# Mutating a minibinder against a bacterial acylphosphatase

Target, a bacterial acylphosphatase: MMEEKTSPATGRIRKHVWYSGHVQGVGFRYTAHRLAQRYGVAGFVRNLRDGRVELVAEGQPSEVEAFLNAVSQAMAGYITHQETVCESPEGLTHFRIAY

Starting design, a 78-residue minibinder: SLEAFFERMAREFDDADDLDVPLIEFMIGDPEVGLSDAEALAKYREFKAAARRLGITRPDAAALRLMREVLRRPVRLQ

The two are predicted to dock like this:
Amino acid sequence: MMEEKTSPATGRIRKHVWYSGHVQGVGFRYTAHRLAQRYGVAGFVRNLRDGRVELVAEGQPSEVEAFLNAVSQAMAGYITHQETVCESPEGLTHFRIAY
Amino acid sequence: SLEAFFERMAREFDDADDLDVPLIEFMIGDPEVGLSDAEALAKYREFKAAARRLGITRPDAAALRLMREVLRRPVRLQ
Repeated sequence: MMEEKTSPATGRIRKHVWYSGHVQGVGFRYTAHRLAQRYGVAGFVRNLRDGRVELVAEGQPSEVEAFLNAVSQAMAGYITHQETVCESPEGLTHFRIAY
Repeated sequence: SLEAFFERMAREFDDADDLDVPLIEFMIGDPEVGLSDAEALAKYREFKAAARRLGITRPDAAALRLMREVLRRPVRLQ
């Protein structure tokens, strides 16, 4: 069972997502970073050695969901599976490409 | 220049799949290429599709020649 974790003081959430499929080498990290600039989210995106893409988004629930929906729509043809976990926000302040 | 970019990539990366961010950023920022982000992403994807067909997996001379050829063609946004 995935636990919903929201900071009471800010109302922010943190979503941790793993994308599987033909997700590396297709502009996924670039696309996620550019989309993040349009929403009020912080976090990171990076390639994992096992071939997946790891993405973390923190922000207000509506912003995080809109951002994640935009990522999924933009990359729909490349994603075959994704797993999402809700986590406690860490207070991140910007969205970056991690390595 | 594109040649200098690929020389640097060949030193830093073994796998052309890791080039997406730096190559897209190069195409946007280089004054002779100067693409929008949508155009650069389209060109990157055109390059990768061709590289897969040709079995190009490293940022080598073949990858450079391919990218030059891709950049000579008009941008197709669809």

The site included a target loop, Gly25 to Gly27, and the following helix, bearing Arg29, Tyr30 and Arg34. The binder met it with its second and third helices, placing acids by the arginines and hydrophobic side chains around Tyr30. All structures and binding effects here are model predictions, and experiments might disagree.

## Step 1: lysine 48 to tyrosine, arginine 52 to tyrosine

In the binder's third helix, Lys48 grazed target Gly25, and Arg52 hydrogen-bonded to target His22. Replacing both was predicted to improve binding, and the pair was carried forward. Tyr48 lay against target Gln24 and Gly25, while Tyr52 found no lasting partner. Binder Asp20 and Leu41 also settled against target Arg29 and Tyr30, respectively. Broader contact may explain the gain, though neither mutation was tested alone.

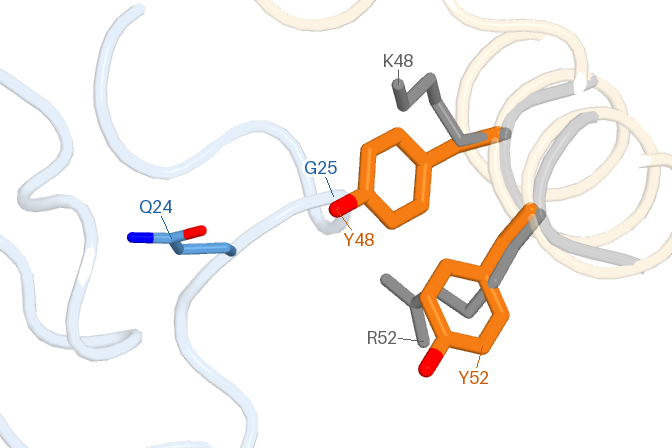
Lysine 48 and arginine 52 to tyrosine near target Gln24 and Gly25, with old side chains gray, new ones orange and target residues blue. Only one of the repeated predictions is pictured each time, with dashes for its possible hydrogen bonds; a bond that most other predictions lack is treated as absent in the text.

## Step 2: aspartate 18 to leucine, aspartate 37 to lysine

Binder Asp18, in the second helix, formed a salt bridge with target Arg29 and touched Tyr99; Asp37, in the third, hydrogen-bonded to target Tyr30. The variant was predicted to bind far more weakly and was dropped. It could not be placed reliably, plausibly because removing two acids and adding a positive charge suited the target's arginines poorly.

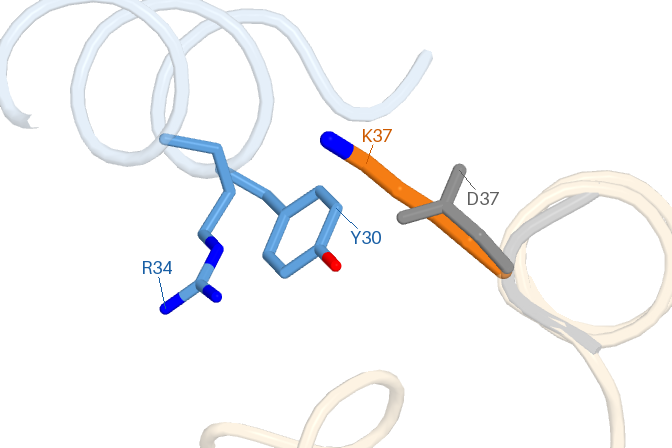
Aspartate 37 to lysine, overlaid on the earlier pose beside target Tyr30 and Arg34.

## Step 3: phenylalanine 13 to aspartate, isoleucine 24 to lysine

Phe13, in a binder loop, rested on target Tyr99, and Ile24, in the second helix, on target Tyr30. The modelled interaction got much weaker, leaving no dependable arrangement. Charged groups probably made poor substitutes for hydrophobic surfaces against these rings.

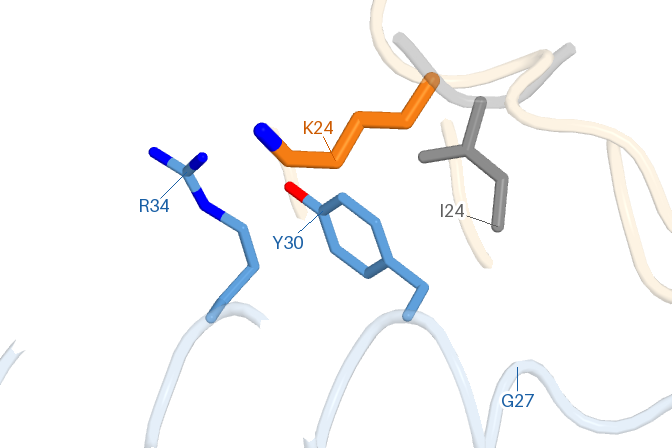
Isoleucine 24 to lysine, overlaid on the earlier pose near target Gly27, Tyr30 and Arg34.

## Step 4: aspartate 37 to threonine, leucine 41 to serine

Binder Asp37 and Leu41, a helical turn apart, both touched target Tyr30. The double mutant was far inferior by the score, and its position was uncertain. Losing the charge, the hydrophobic bulk or both could have been responsible.

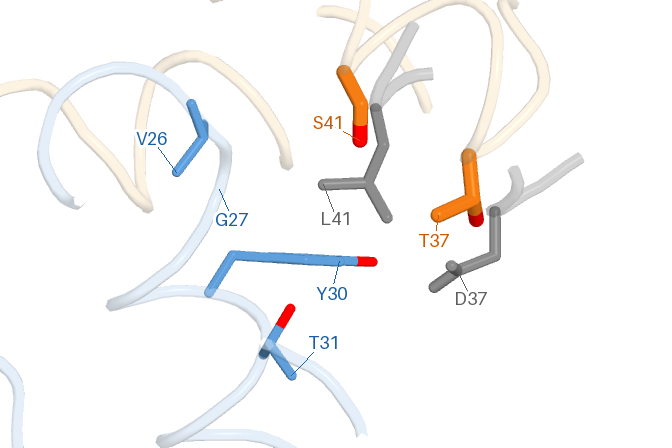
Aspartate 37 to threonine and leucine 41 to serine, with target Val26, Gly27, Tyr30 and Thr31.

## Step 5: leucine 41 to lysine

This step changed only binder Leu41, which leaned on target Tyr30. The mutation was predicted to be severely damaging, and no clear binding mode emerged. Burying a charge costs favorable contact with water, so this position likely preferred a nonpolar side chain.

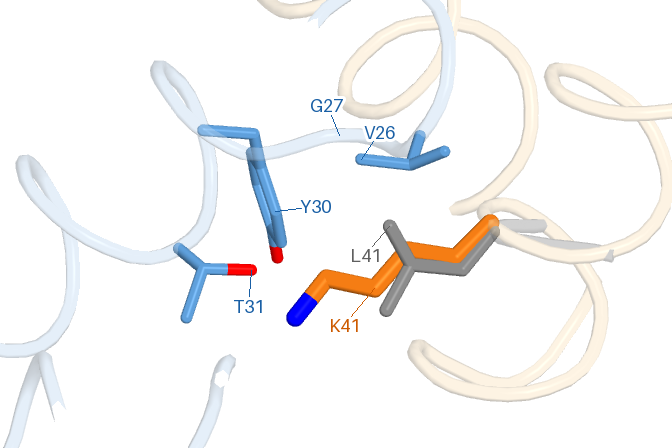
Leucine 41 to lysine, overlaid on the earlier pose by target Val26, Gly27, Tyr30 and Thr31.

## Step 6: aspartate 37 to glutamate

Binder Asp37, which touched and hydrogen-bonded to target Tyr30, was lengthened by one methylene group. Predicted to bind more tightly, this became the best design so far. Glu37 kept those contacts and added a salt bridge to target Arg34. Aspartate had made that bridge in the starting design, so the extra length perhaps just offered a more comfortable geometry.

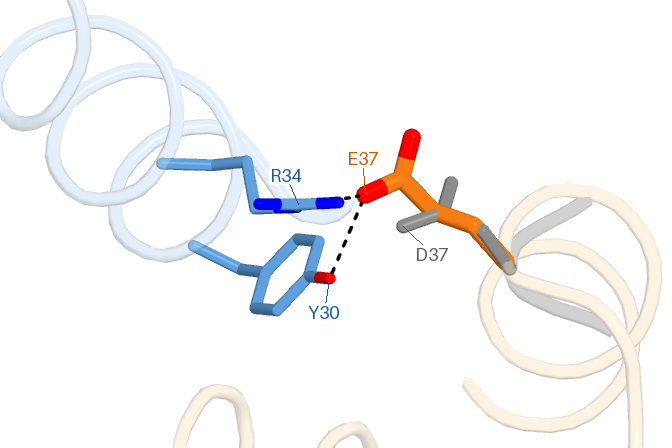
Aspartate 37 to glutamate, with target Tyr30 and Arg34.

## Step 7: aspartate 18 to methionine, glutamate 37 to tryptophan

Binder Asp18 and Glu37 paired with target Arg29 and Arg34, respectively. Exchanging them was predicted to impair binding greatly. The resulting complex was too uncertain to interpret, but neither neutral replacement could form a salt bridge, a likely cost.

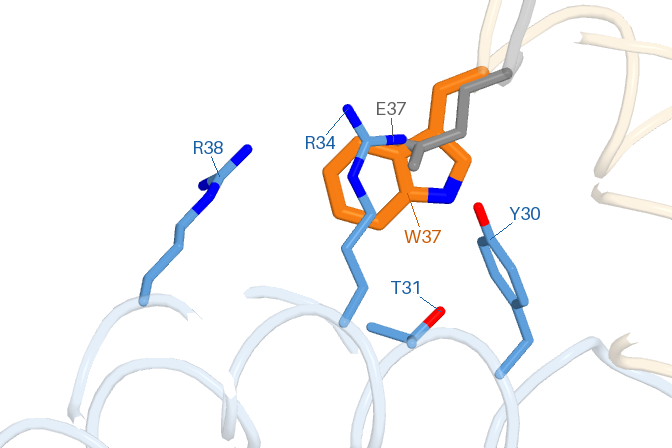
Glutamate 37 to tryptophan among target Tyr30, Thr31, Arg34 and Arg38.

## Step 8: valine 21 to isoleucine, tyrosine 48 to alanine

Val21, in the binder's second helix, contacted target Tyr30 and Ile97, while Tyr48 covered target Gln24 and Gly25. The modelled interaction got weaker, and neither mutation was kept. Ile21 retained valine's partners, whereas Ala48 reached only Gly25. Either reduced loop contact or added bulk at position 21 might have mattered.

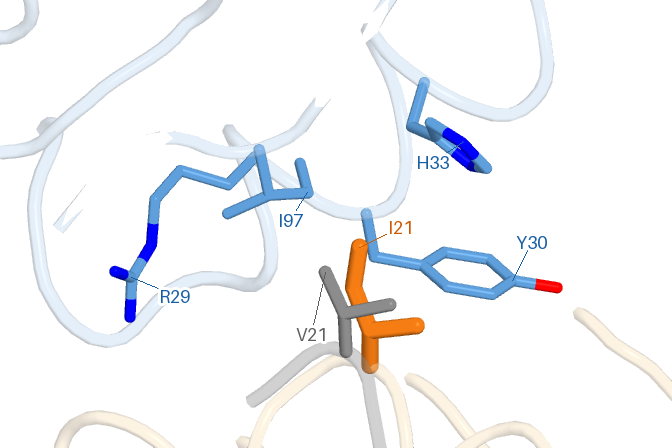
Valine 21 to isoleucine, with target Arg29, Tyr30, His33 and Ile97.

## Step 9: aspartate 20 to tyrosine

Asp20, in the binder's second helix, lay against target Arg29 in a salt bridge. By the score, tyrosine was far inferior, and the binder had no trustworthy placement. The ring removed a negative charge and may also have been too large for the space.

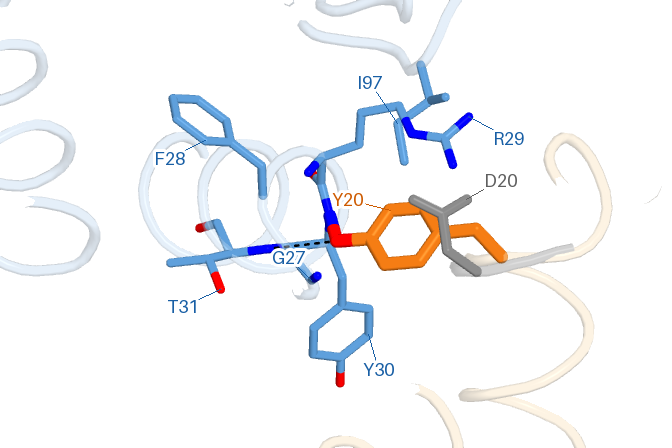
Aspartate 20 to tyrosine beside target Gly27 through Thr31 and Ile97.

## Step 10: aspartate 20 to tryptophan, glutamate 37 to glutamine

Binder Asp20 bridged to target Arg29, and Glu37 engaged target Tyr30 and Arg34. Much weaker binding was predicted, without a well-defined complex. Both charges were gone, and tryptophan may have shared tyrosine's difficulty at position 20, although the two mutations' effects could not be separated.

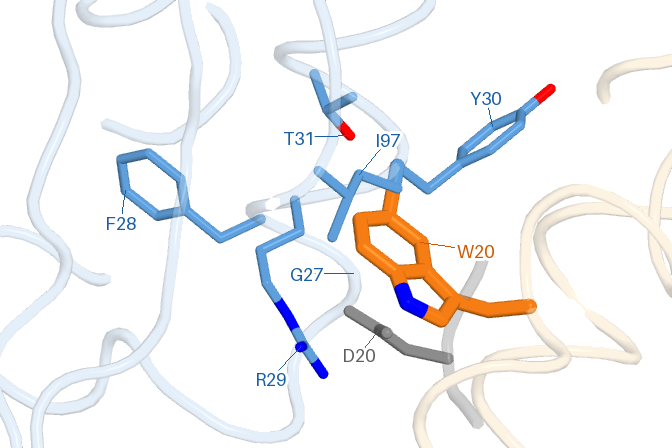
Aspartate 20 to tryptophan beside target Gly27 through Thr31 and Ile97.

## Step 11: tyrosine 44 to serine

Tyr44, in the binder's third helix, sat against target Gly25. Serine was predicted to impair binding and was not retained. It only brushed Gly25, and binder Asp18 lost its salt bridge to target Arg29. Glycine leaves the backbone exposed, and a flat ring probably covered it better.

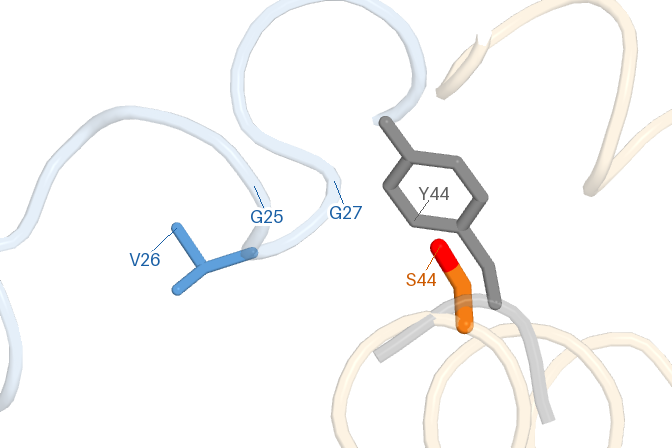
Tyrosine 44 to serine, with target Gly25, Val26 and Gly27.

## Step 12: isoleucine 24 to aspartate, tyrosine 44 to asparagine

Binder Ile24 met target Tyr30, and Tyr44 met target Gly25. Together these mutations were predicted to be highly damaging. No reliable docking resulted, perhaps because small polar groups replaced two packing surfaces at once.

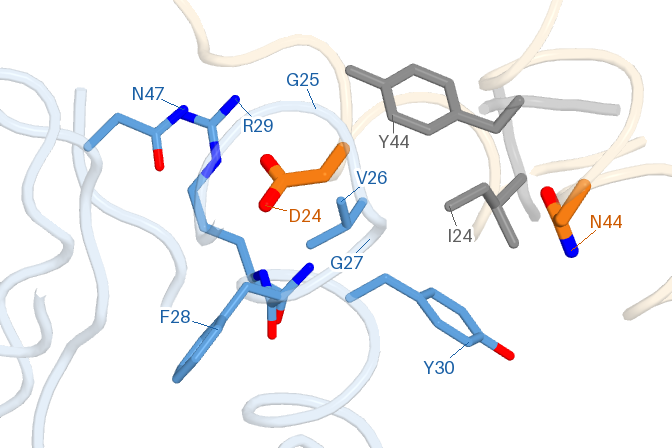
Isoleucine 24 to aspartate and tyrosine 44 to asparagine, overlaid on the earlier pose with target Gly25 through Tyr30 and Asn47.

## Step 13: tyrosine 48 to serine

Binder Tyr48 still lay across target Gln24 and Gly25. The serine variant was superior by the score and became the best design so far. Ser48 touched Gly25 and hydrogen-bonded to its backbone. That bond, which alanine's side chain could not offer, may have outweighed losing the ring.

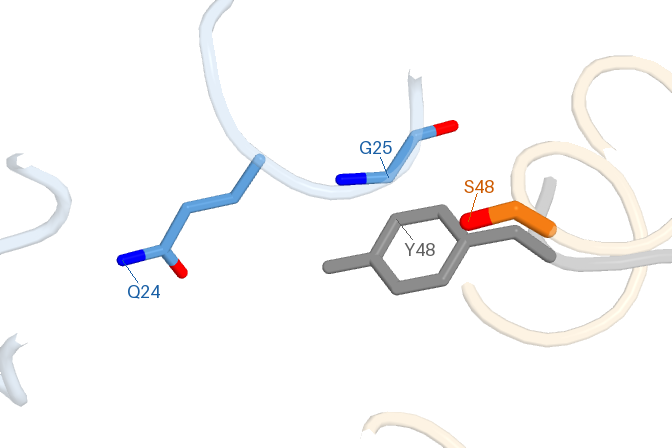
Tyrosine 48 to serine, with target Gln24 and Gly25.

## Step 14: glutamate 37 to aspartate, serine 48 to isoleucine

Binder Glu37 held target Tyr30 and Arg34, while Ser48 bonded to target Gly25. The modelled interaction became far weaker, and the pair was discarded. Asp37 kept the hydrogen bond and salt bridge but no longer nestled against Tyr30; Ile48 lost the backbone bond and scarcely reached Gly25. Both losses may have contributed.

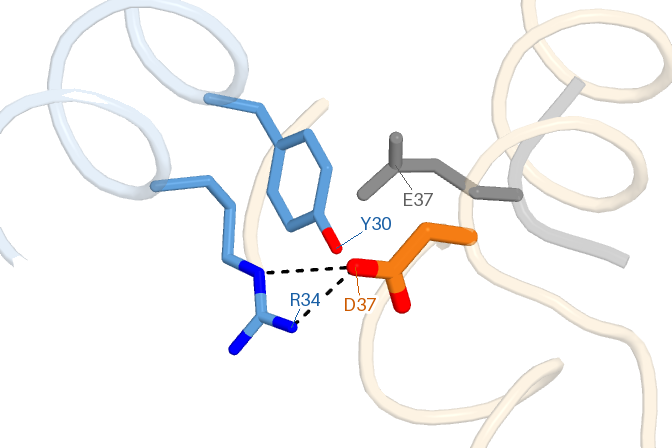
Glutamate 37 to aspartate, with target Tyr30 and Arg34.

## Step 15: isoleucine 24 to leucine

Binder Ile24, resting on target Tyr30, was swapped for its isomer. The variant was predicted to bind far more weakly, so isoleucine stayed. Leu24 still touched Tyr30, though binder Phe13 lost contact with target Tyr99. Side-chain shape may matter here, but the contacts did not explain so large an effect.

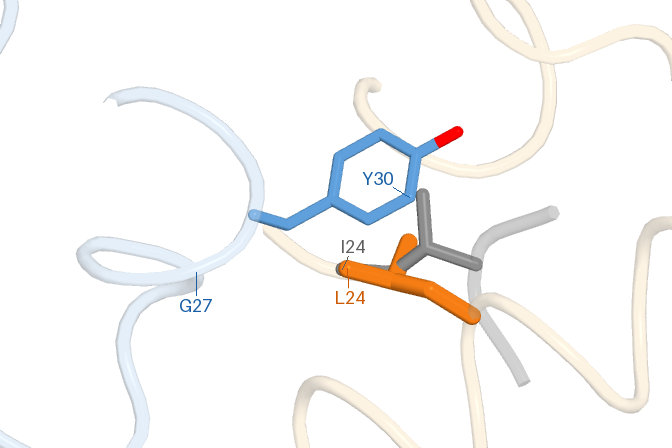
Isoleucine 24 to leucine, with target Gly27 and Tyr30.

## Step 16: alanine 16 to isoleucine, aspartate 20 to glutamate

In the binder's second helix, Ala16 had no persistent target contact, and Asp20 paired with target Arg29. The combination was predicted to be advantageous and was kept. Ile16 likewise lacked a steady partner. Glu20 preserved the salt bridge, lay against target Gly27 and Arg29, and hydrogen-bonded to the backbone from Gly27 through Tyr30. Its longer reach probably brought the carboxylate to the amide groups at the start of the target helix, a natural site for an anion, though a contribution from Ile16 could not be excluded.

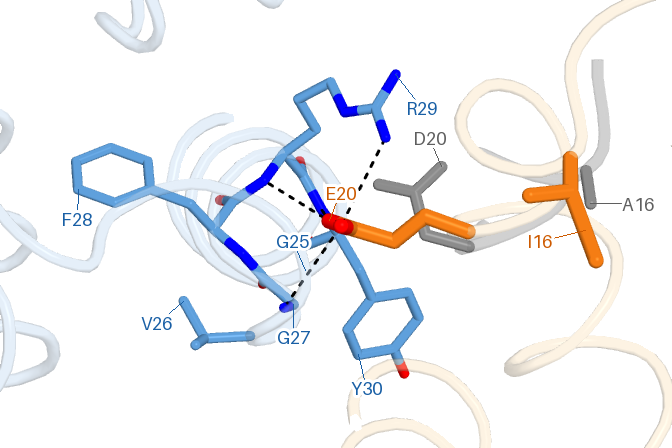
Aspartate 20 to glutamate and alanine 16 to isoleucine, with target Gly25 through Tyr30.

## The resulting design

The best design overall came from step 16: SLEAFFERMAREFDDIDDLEVPLIEFMIGDPEVGLSEAEALAKYREFSAAAYRLGITRPDAAALRLMREVLRRPVRLQ

Far superior to the start by the score, it carried Ile16, Glu20, Glu37, Ser48 and Tyr52, and its interface was predicted with confidence. Ser48 still touched target Gly25, although their hydrogen bond was no longer seen.

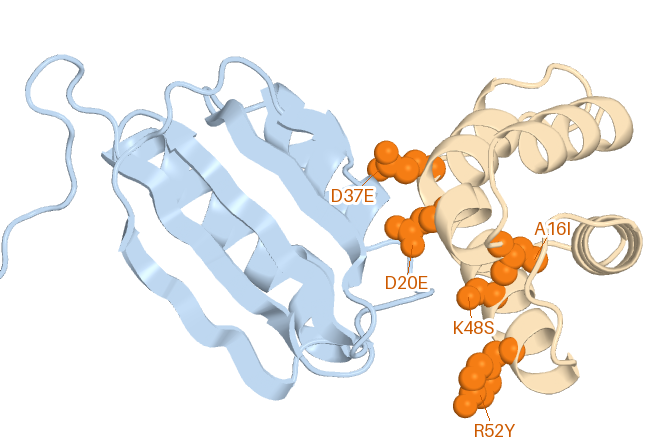
The final complex, with the target pale blue, the binder pale orange and side chains that differ from the start as orange spheres.

## What this target wants from a binder

The predictions favor acids facing the target's arginines: binder Asp17, Asp18 and Glu20 around Arg29, and Glu37 by Arg34 and Tyr30. Glutamate was preferred to aspartate at position 37 and probably at 20, where it also reached the target backbone.

They also favor hydrophobic cover for the target's tyrosines, with binder Val21 and Ile24 on Tyr30 and Phe13 on Tyr99. Leucine appeared worth keeping at binder position 41, despite lacking a final contact. Along the target's glycine-rich loop, the favored binder offered a ring at 44, a small polar serine at 48, and Arg45, never mutated, bonding to target Val26 and Tyr78.

The predictions argue against trading the acids for bulky or positive residues, putting charges at binder positions 13, 24 or 41, and shrinking Tyr44, although several of these changes were tested only in pairs. At position 24, even leucine in place of isoleucine was strongly disfavored.